# Substitutions in a nanobody against an Algoriphagus host attachment protein

Target, the Algoriphagus host attachment protein: METKENKKLGVWMDQSHAFLISCENHQASLLEEVESPVESMVRYPGETDSKIRVGSTHAASNNEIKTNHIHQEQVKRYFSLLEDKLAGYDEILLSGPGVLKTQFLKQISSNKAFSKVKVHTVDADKMTSNQLLAFVKNHFS

Starting nanobody (both chains numbered sequentially): EVQLVESGGGLVQTGDSLRLSCAASGSNIRVLRAAWFRQAPGKQRELVARVYGSGGPYYADFAKVRFTISRDTAKQTVYLQMSSLRPEDTAVYYCAVKYFGEPYWGQGTQVTVSS

The predicted pose of the binder on its target:
């Protein structure tokens, strides 16, 4: 009989980022940072900080309907990207503020590939990096 | 307590190569999203190259052919290999790392390319 390791993943997500945190041997570390397509137009600091971004970016309020459609499509792409990265884990801690994680949970719950995955959902506001790593470590300990 | 330390700068001649290194230290830091910027005297800081997690690198037009960004995730180090250096590449080169969405900057390393 083959020994199967229990693969555990912590996820903290909001509309801007998802932080994927591995937890092995009682140690948590950032495995991957997924930038949301909705917010992925953010540039590195120092090149286009707030002054330039305000001057070069157009927020067209008269395109709200088109913006909402694009937003819904980008959220679907964000969820699909995350879903691909969660494949192969046995336990998932899904955390973050607001309803976005709940919407994501609904998508993966309808996916047969996740039918045997333990998913725990926890409300969590933004934390420091060390707080988030400890949060994930403590959950899986 | 997160520190980025650049090294590998110096004075070289036109046509020479240099490899810049940026070592990240501090508990739990992971160099997954990194970039190099440069600032020449009297000019604004400009992007040279960046690398996202699983995505391929992006280069400014002046760097596309001559410069290569790479990472060593075991050493938490990002590199900039510069070849065919020109006097206009003279600048202070800075590394930047995003970690949990927050930017961190090194103090910079001087590169001077003589004619």

All structures and binding outcomes here were computed, not measured.

## N28G, K98R and Y99F

N28G, K98R and Y99F together were expected to weaken the complex. In CDR1, glycine gave up most of the packing on target L133. In CDR3, arginine left target Y44 and only grazed the target elsewhere, while F99 still lay against target L30 and S129. Lost packing probably explained the result, and the starting sequence remained the working design.

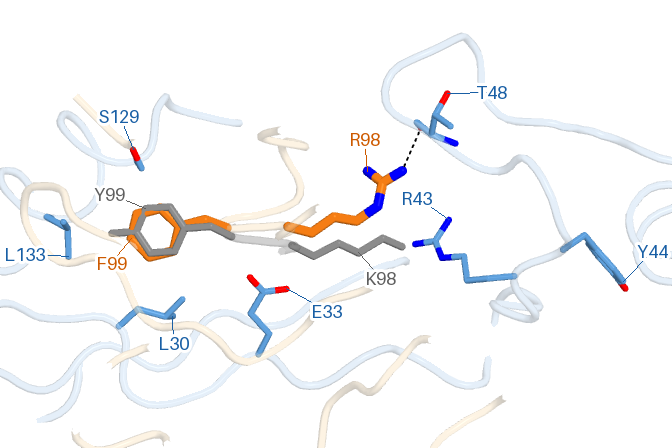
Y99F and K98R near target L30, Y44 and S129, with old side chains gray, new ones orange and target residues blue. Each close-up shows one of several predicted models, with close polar atoms joined by dashes; the discussion ignores those that don't recur across predictions.

## V51S, G101Y and E102H

With V51S, G101Y and E102H, the modelled complex was likely looser, and the variant was dropped. It could not be placed reliably. In CDR3, G101 had made a backbone hydrogen bond to target E33, and E102 a salt bridge to target K126 that histidine could not replace. V51 in CDR2 had no stable contact.

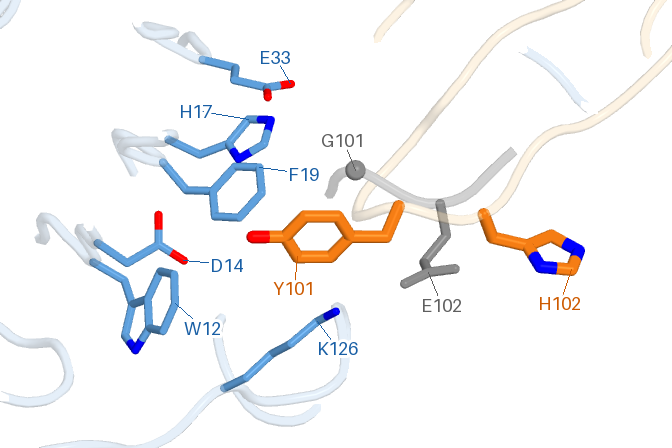
G101Y and E102H near target F19, E33 and K126.

## F100L and G101F

The F100L and G101F substitutions left predicted affinity about the same and were not kept. The binder shifted. Its L100 retained target F19, L30, S129 and L133 but lost I21 and L132. F101 gave up glycine's hydrogen bond to target E33, bonded through its backbone to target S129, and packed on target W12, F19, K126, M127 and L132. Gains and losses may have cancelled.

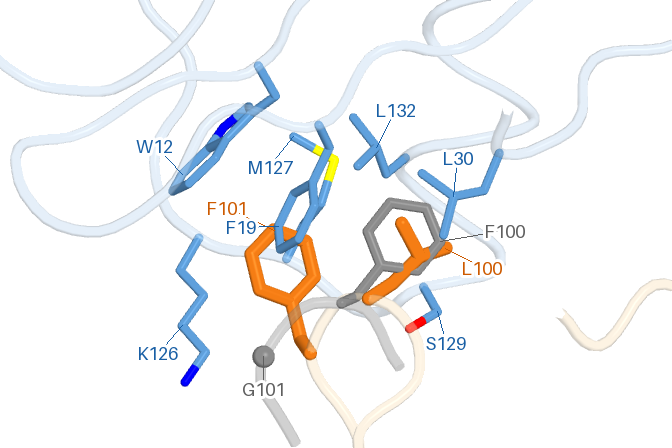
F100L and G101F near target W12, F19, L30 and L132.

## L32F, G53A and G101F

The binding prediction for L32F, G53A and G101F was a gain, making this the working design. The binder settled into a shifted position. In CDR1, F32 extended leucine's contact with target L30 along the strand to E33. In CDR2, A53 packed on target E33 and E35 and made a backbone hydrogen bond to the latter, where glycine had no steady contact. F101 met target W12, F19 and K126. The larger nonpolar side chains plausibly covered more surface, offsetting the lost salt bridge between binder R33 and target E35.

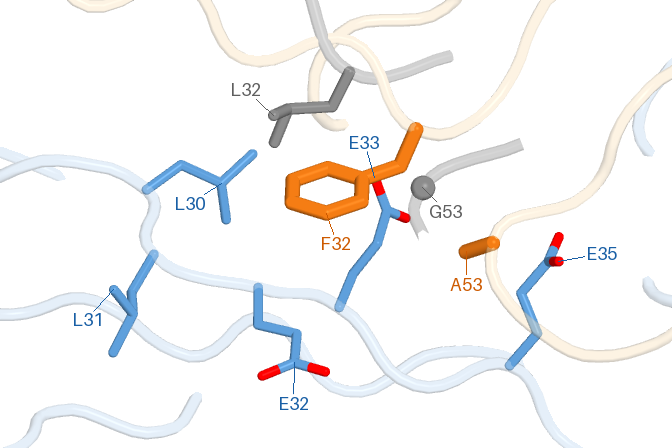
L32F and G53A beside target L30, L31, E32, E33 and E35.

## Y52R and Y58D

Y52R and Y58D appeared to improve modelled binding, and both joined the working design. In CDR2, position 52 moved from target E35 to S40, while position 58 lost its contact with target V54. Binder R33 gained packing on target F19. Arginine may have suited the acidic surroundings, but the contacts did not clearly explain the gain.

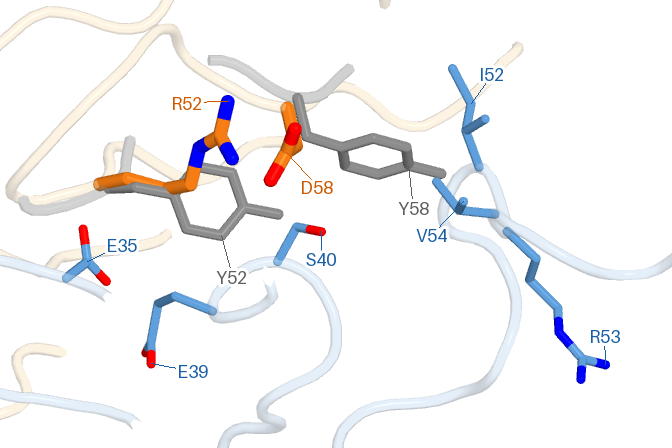
Y52R and Y58D near target E35, S40 and V54.

## A96L, F100Y and P103R

A96L, F100Y and P103R greatly weakened predicted binding and were rejected. No dependable placement emerged. In CDR3, A96 had touched target Y44, P103 target P45, and F100 the hydrophobic patch around target F19, L30 and L133. A buried hydroxyl or the loss of proline's rigidity could have been costly.

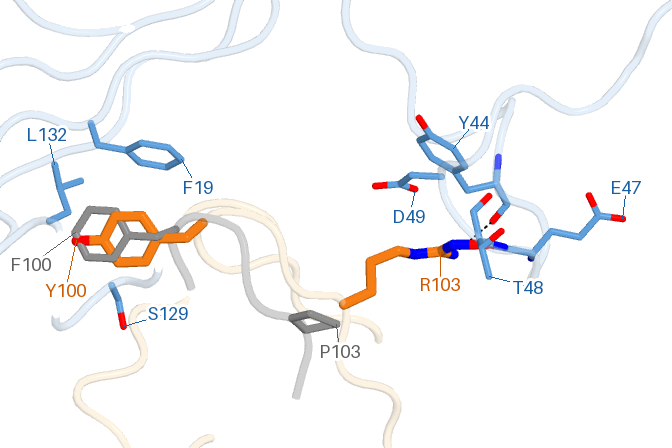
F100Y and P103R near target F19, Y44 and L132.

## R30Y, A35E and Y104D

R30Y, A35E and Y104D were expected to weaken the complex severely and were set aside. The binder's position became uncertain. In CDR1, R30 had hydrogen bonded to the backbone of target L30, and A35 had packed on target Y44. Y104 in CDR3 had no lasting contact. Glutamate may have been too large and charged for alanine's place.

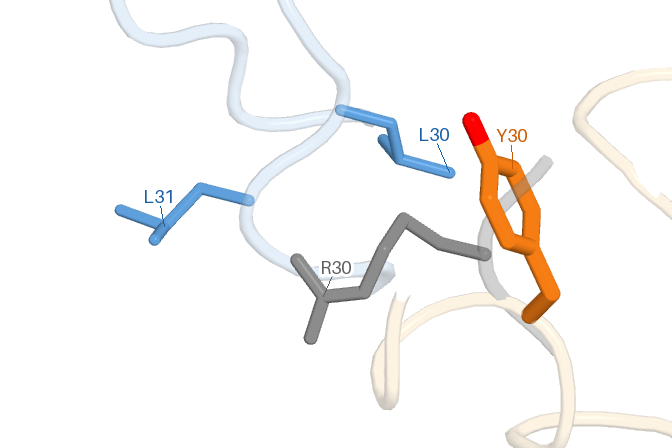
R30Y beside target L30 and L31.

## R30N, R50T and F101L

The complex bearing R30N, R50T and F101L was predicted to be far looser, so the working design stood. No credible arrangement was found. Binder R50 in CDR2 had hydrogen bonded to the backbone of target V42, packed on Y44 and paired with E47, a span threonine could hardly match. The variant also shortened binder R30 at target L30 and removed the F101 ring from target W12 and F19.

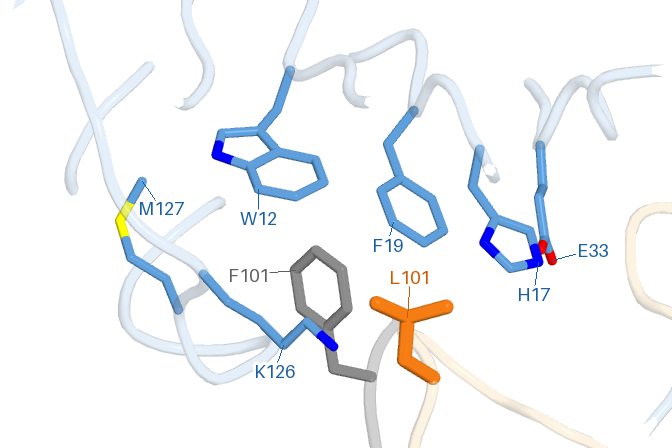
F101L near target W12, F19 and K126.

## I29V, Y99H and F100L

The I29V, Y99H and F100L substitutions compromised predicted affinity and were discarded. Binder position 29 stayed out of steady contact. H99 kept target L30 but lost S129, L100 lost target I21 and L132, and binder R50 left target Y44. Small gains elsewhere apparently failed to compensate.

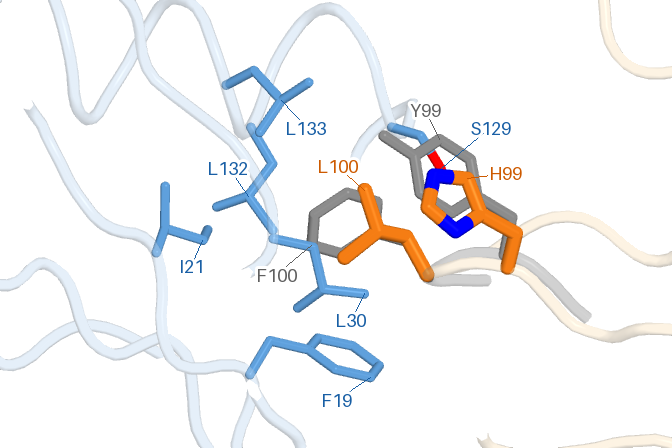
F100L and Y99H near target F19, I21, L30 and S129.

## A53V, K98H and F100L

The computed verdict on A53V, K98H and F100L was a loss, and none was adopted. V53 kept alanine's packing but lost the backbone hydrogen bond to target E35, perhaps because branching crowded the strand. H98 stayed on target Y44, hydrogen bonding there instead of to the backbone of target R43. L100 again covered less than phenylalanine, and binder R30 left target L30.

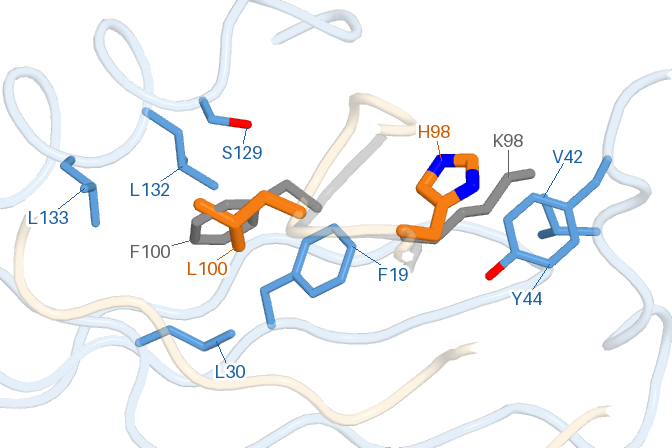
F100L and K98H near target F19, L30 and Y44.

## A96M, K98V and F100L

A96M, K98V and F100L appeared to improve predicted binding and entered the working design. M96 kept alanine's contact with target Y44, while V98 traded lysine's contacts with target R43 and Y44 for packing on P45. Binder R33, F37 and V51 gained contacts with target Y44 or G46, although R30 left target L30. L100 made the same contacts as in less successful variants, suggesting that the gain came from a better nonpolar fit around the target's Y44 loop.

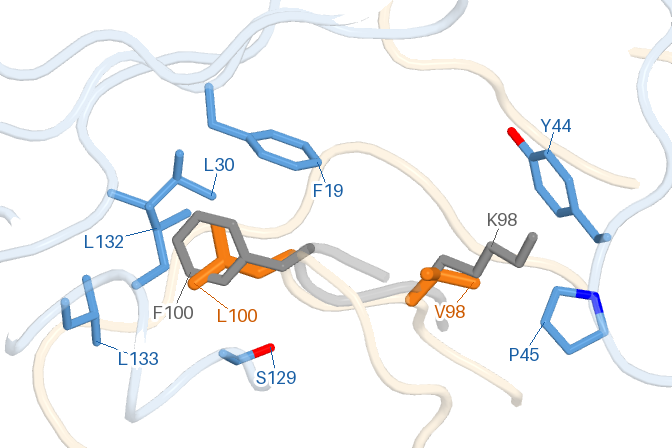
F100L and K98V near target F19, L30, Y44 and P45.

## R30E and L100A

R30E and L100A sharply weakened modelled binding and were not retained. E30 lost arginine's hydrogen bond to the backbone of target L31 and put negative charge near an acidic strand. A100 gained a backbone hydrogen bond to target E33 but lost target F19, L30 and L133, probably leaving the hydrophobic patch unfilled. Binder A53 and S54 also lost contacts with target E35.

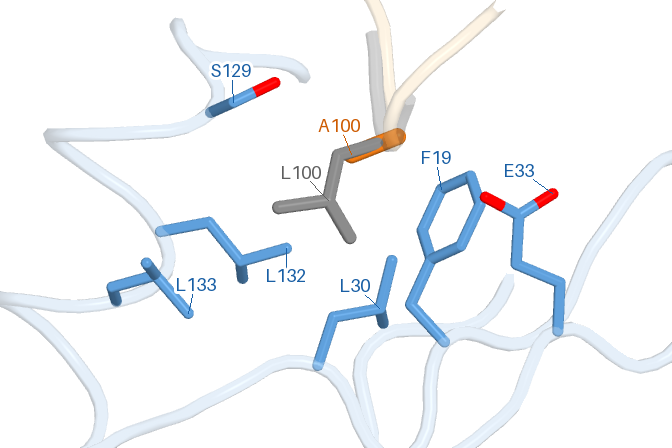
L100A near target F19, L30, E33 and L133.

## F32Y, R33K and R50P

F32Y, R33K and R50P were expected to loosen the complex greatly, leaving the working design unchanged. Y32 lost phenylalanine's packing along the target strand. K33 formed salt bridges with target E33 and E35 but lost target H17. P50 still touched target Y44, without arginine's bonds to target V42 and E47. Charge pairing at binder position 33 seemed insufficient to offset these losses.

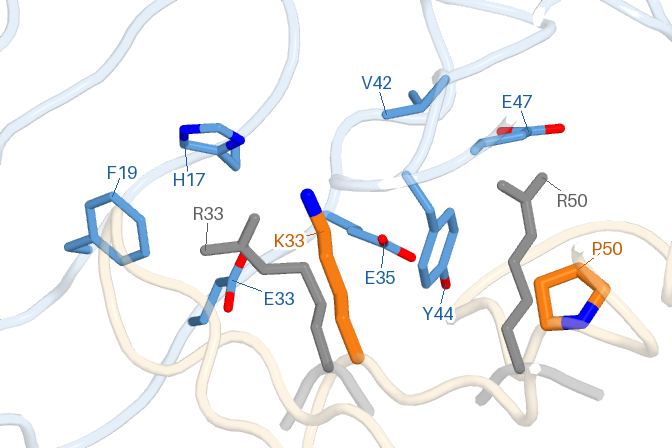
R33K and R50P near target E33, E35, Y44 and E47.

## F32Q, S54V and P103R

With F32Q, S54V and P103R, the predicted complex was much looser, and the variant was abandoned. Its placement was unreliable. Glutamine removed the binder ring lying on target L30, E32 and E33. Valine in CDR2 lacked the hydroxyl with which S54 bonded to the backbone of target E35, and arginine replaced the proline against target P45. Any of these could have mattered.

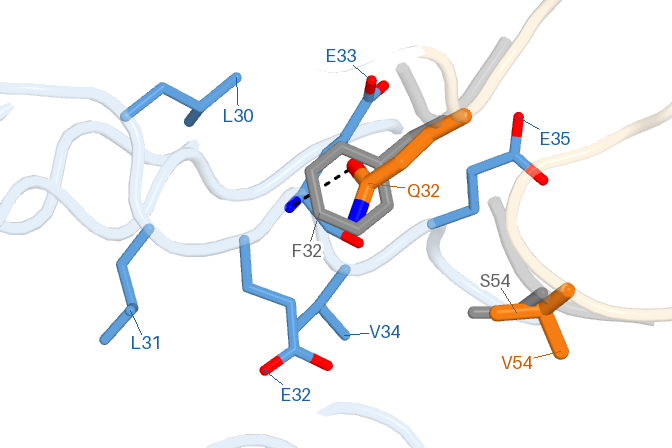
F32Q and S54V beside target L30, E32, E33 and E35.

## A34I and P103W

The A34I and P103W substitutions reduced predicted affinity and were left out. I34 in CDR1 only brushed target Y44, as alanine had, and W103 still packed on target P45. Binder A35 even gained contact with target Y44, so the contacts did not account for the loss.

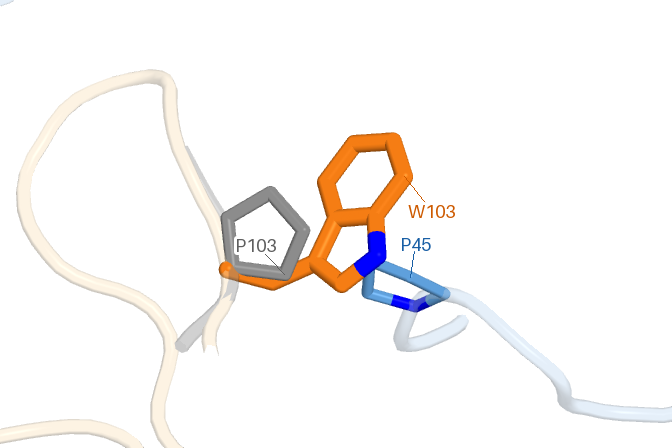
P103W beside target P45.

## R33D, V51A and E102M

The binding prediction for R33D, V51A and E102M was a large loss, and the working design was kept. No trustworthy arrangement resulted. Aspartate reversed the charge that had paired with target E33, probably causing repulsion. Methionine could not reproduce the side-chain hydrogen bonding of binder E102 to target S129. Binder V51 had bonded to target Y44 through its backbone, so alanine's effect was unclear.

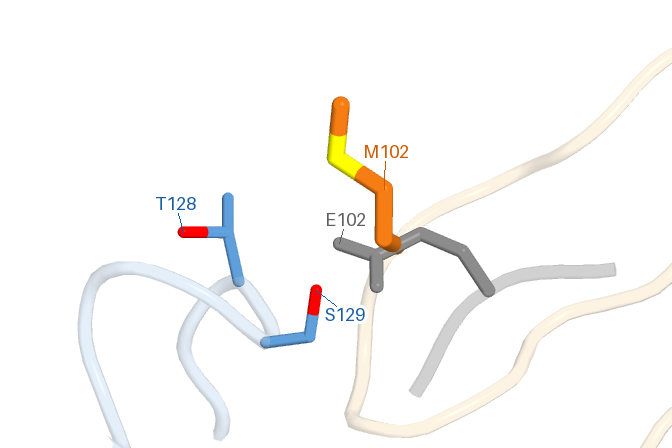
E102M near target T128 and S129.

## R52S and S54N

R52S and S54N appeared to have little effect on modelled binding and were not adopted. S52 exchanged arginine's hydrogen bond to the backbone of target S40 for one to target E35. N54 kept packing on target E35 and a bond to its backbone, although the backbone bonds from binder positions 53 and 54 disappeared. These polar contacts seemed partly interchangeable.

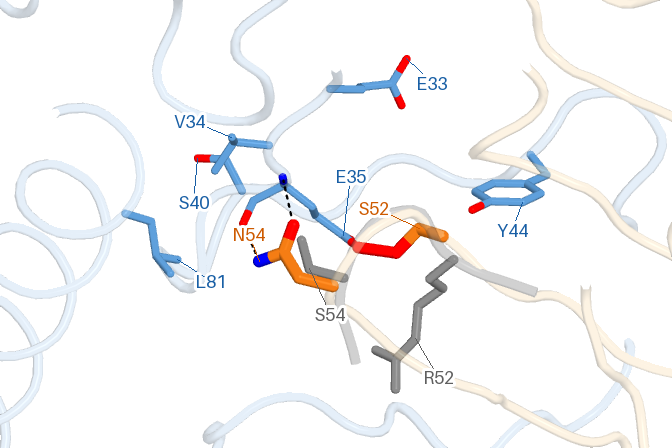
S54N and R52S near target E35 and S40.

## The final design

The best design carried L32F, Y52R, G53A, Y58D, A96M, K98V, F100L and G101F. It had a confidently modelled interface and was predicted to bind far better than the starting nanobody.

Final sequence: EVQLVESGGGLVQTGDSLRLSCAASGSNIRVFRAAWFRQAPGKQRELVARVRASGGPDYADFAKVRFTISRDTAKQTVYLQMSSLRPEDTAVYYCMVVYLFEPYWGQGTQVTVSS

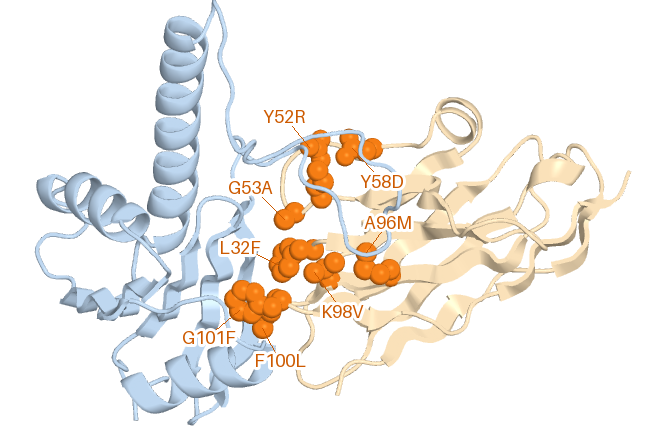
The final complex, with the target pale blue, the binder pale orange and side chains that differ from the start as orange spheres.

## What the predictions favored

Because substitutions came in groups, these preferences were inferences. On the target's hydrophobic surface around W12, F19, L30, L132 and L133, the predictions favored leucine or phenylalanine at binder position 100 and phenylalanine at 101. Beside them, binder Y99 packed on target L30, and E102 hydrogen bonded to target S129.

Along the target strand from L30 to E35, they favored binder F32 for packing, arginine at 30 for a backbone bond, and a positive charge at 33 opposite target E33. A small residue at binder position 53 and hydrogen-bonding residues at 52 and 54 suited the region around target E35.

At the target loop from V42 to E47, they favored the long, charged binder R50, with nonpolar M96, V98 and P103 against target Y44 and P45.

The predictions argued against acidic residues at binder positions 30, 33 and 35, alanine or tyrosine at 100, polar groups at 32, and replacing R50, E102 or P103.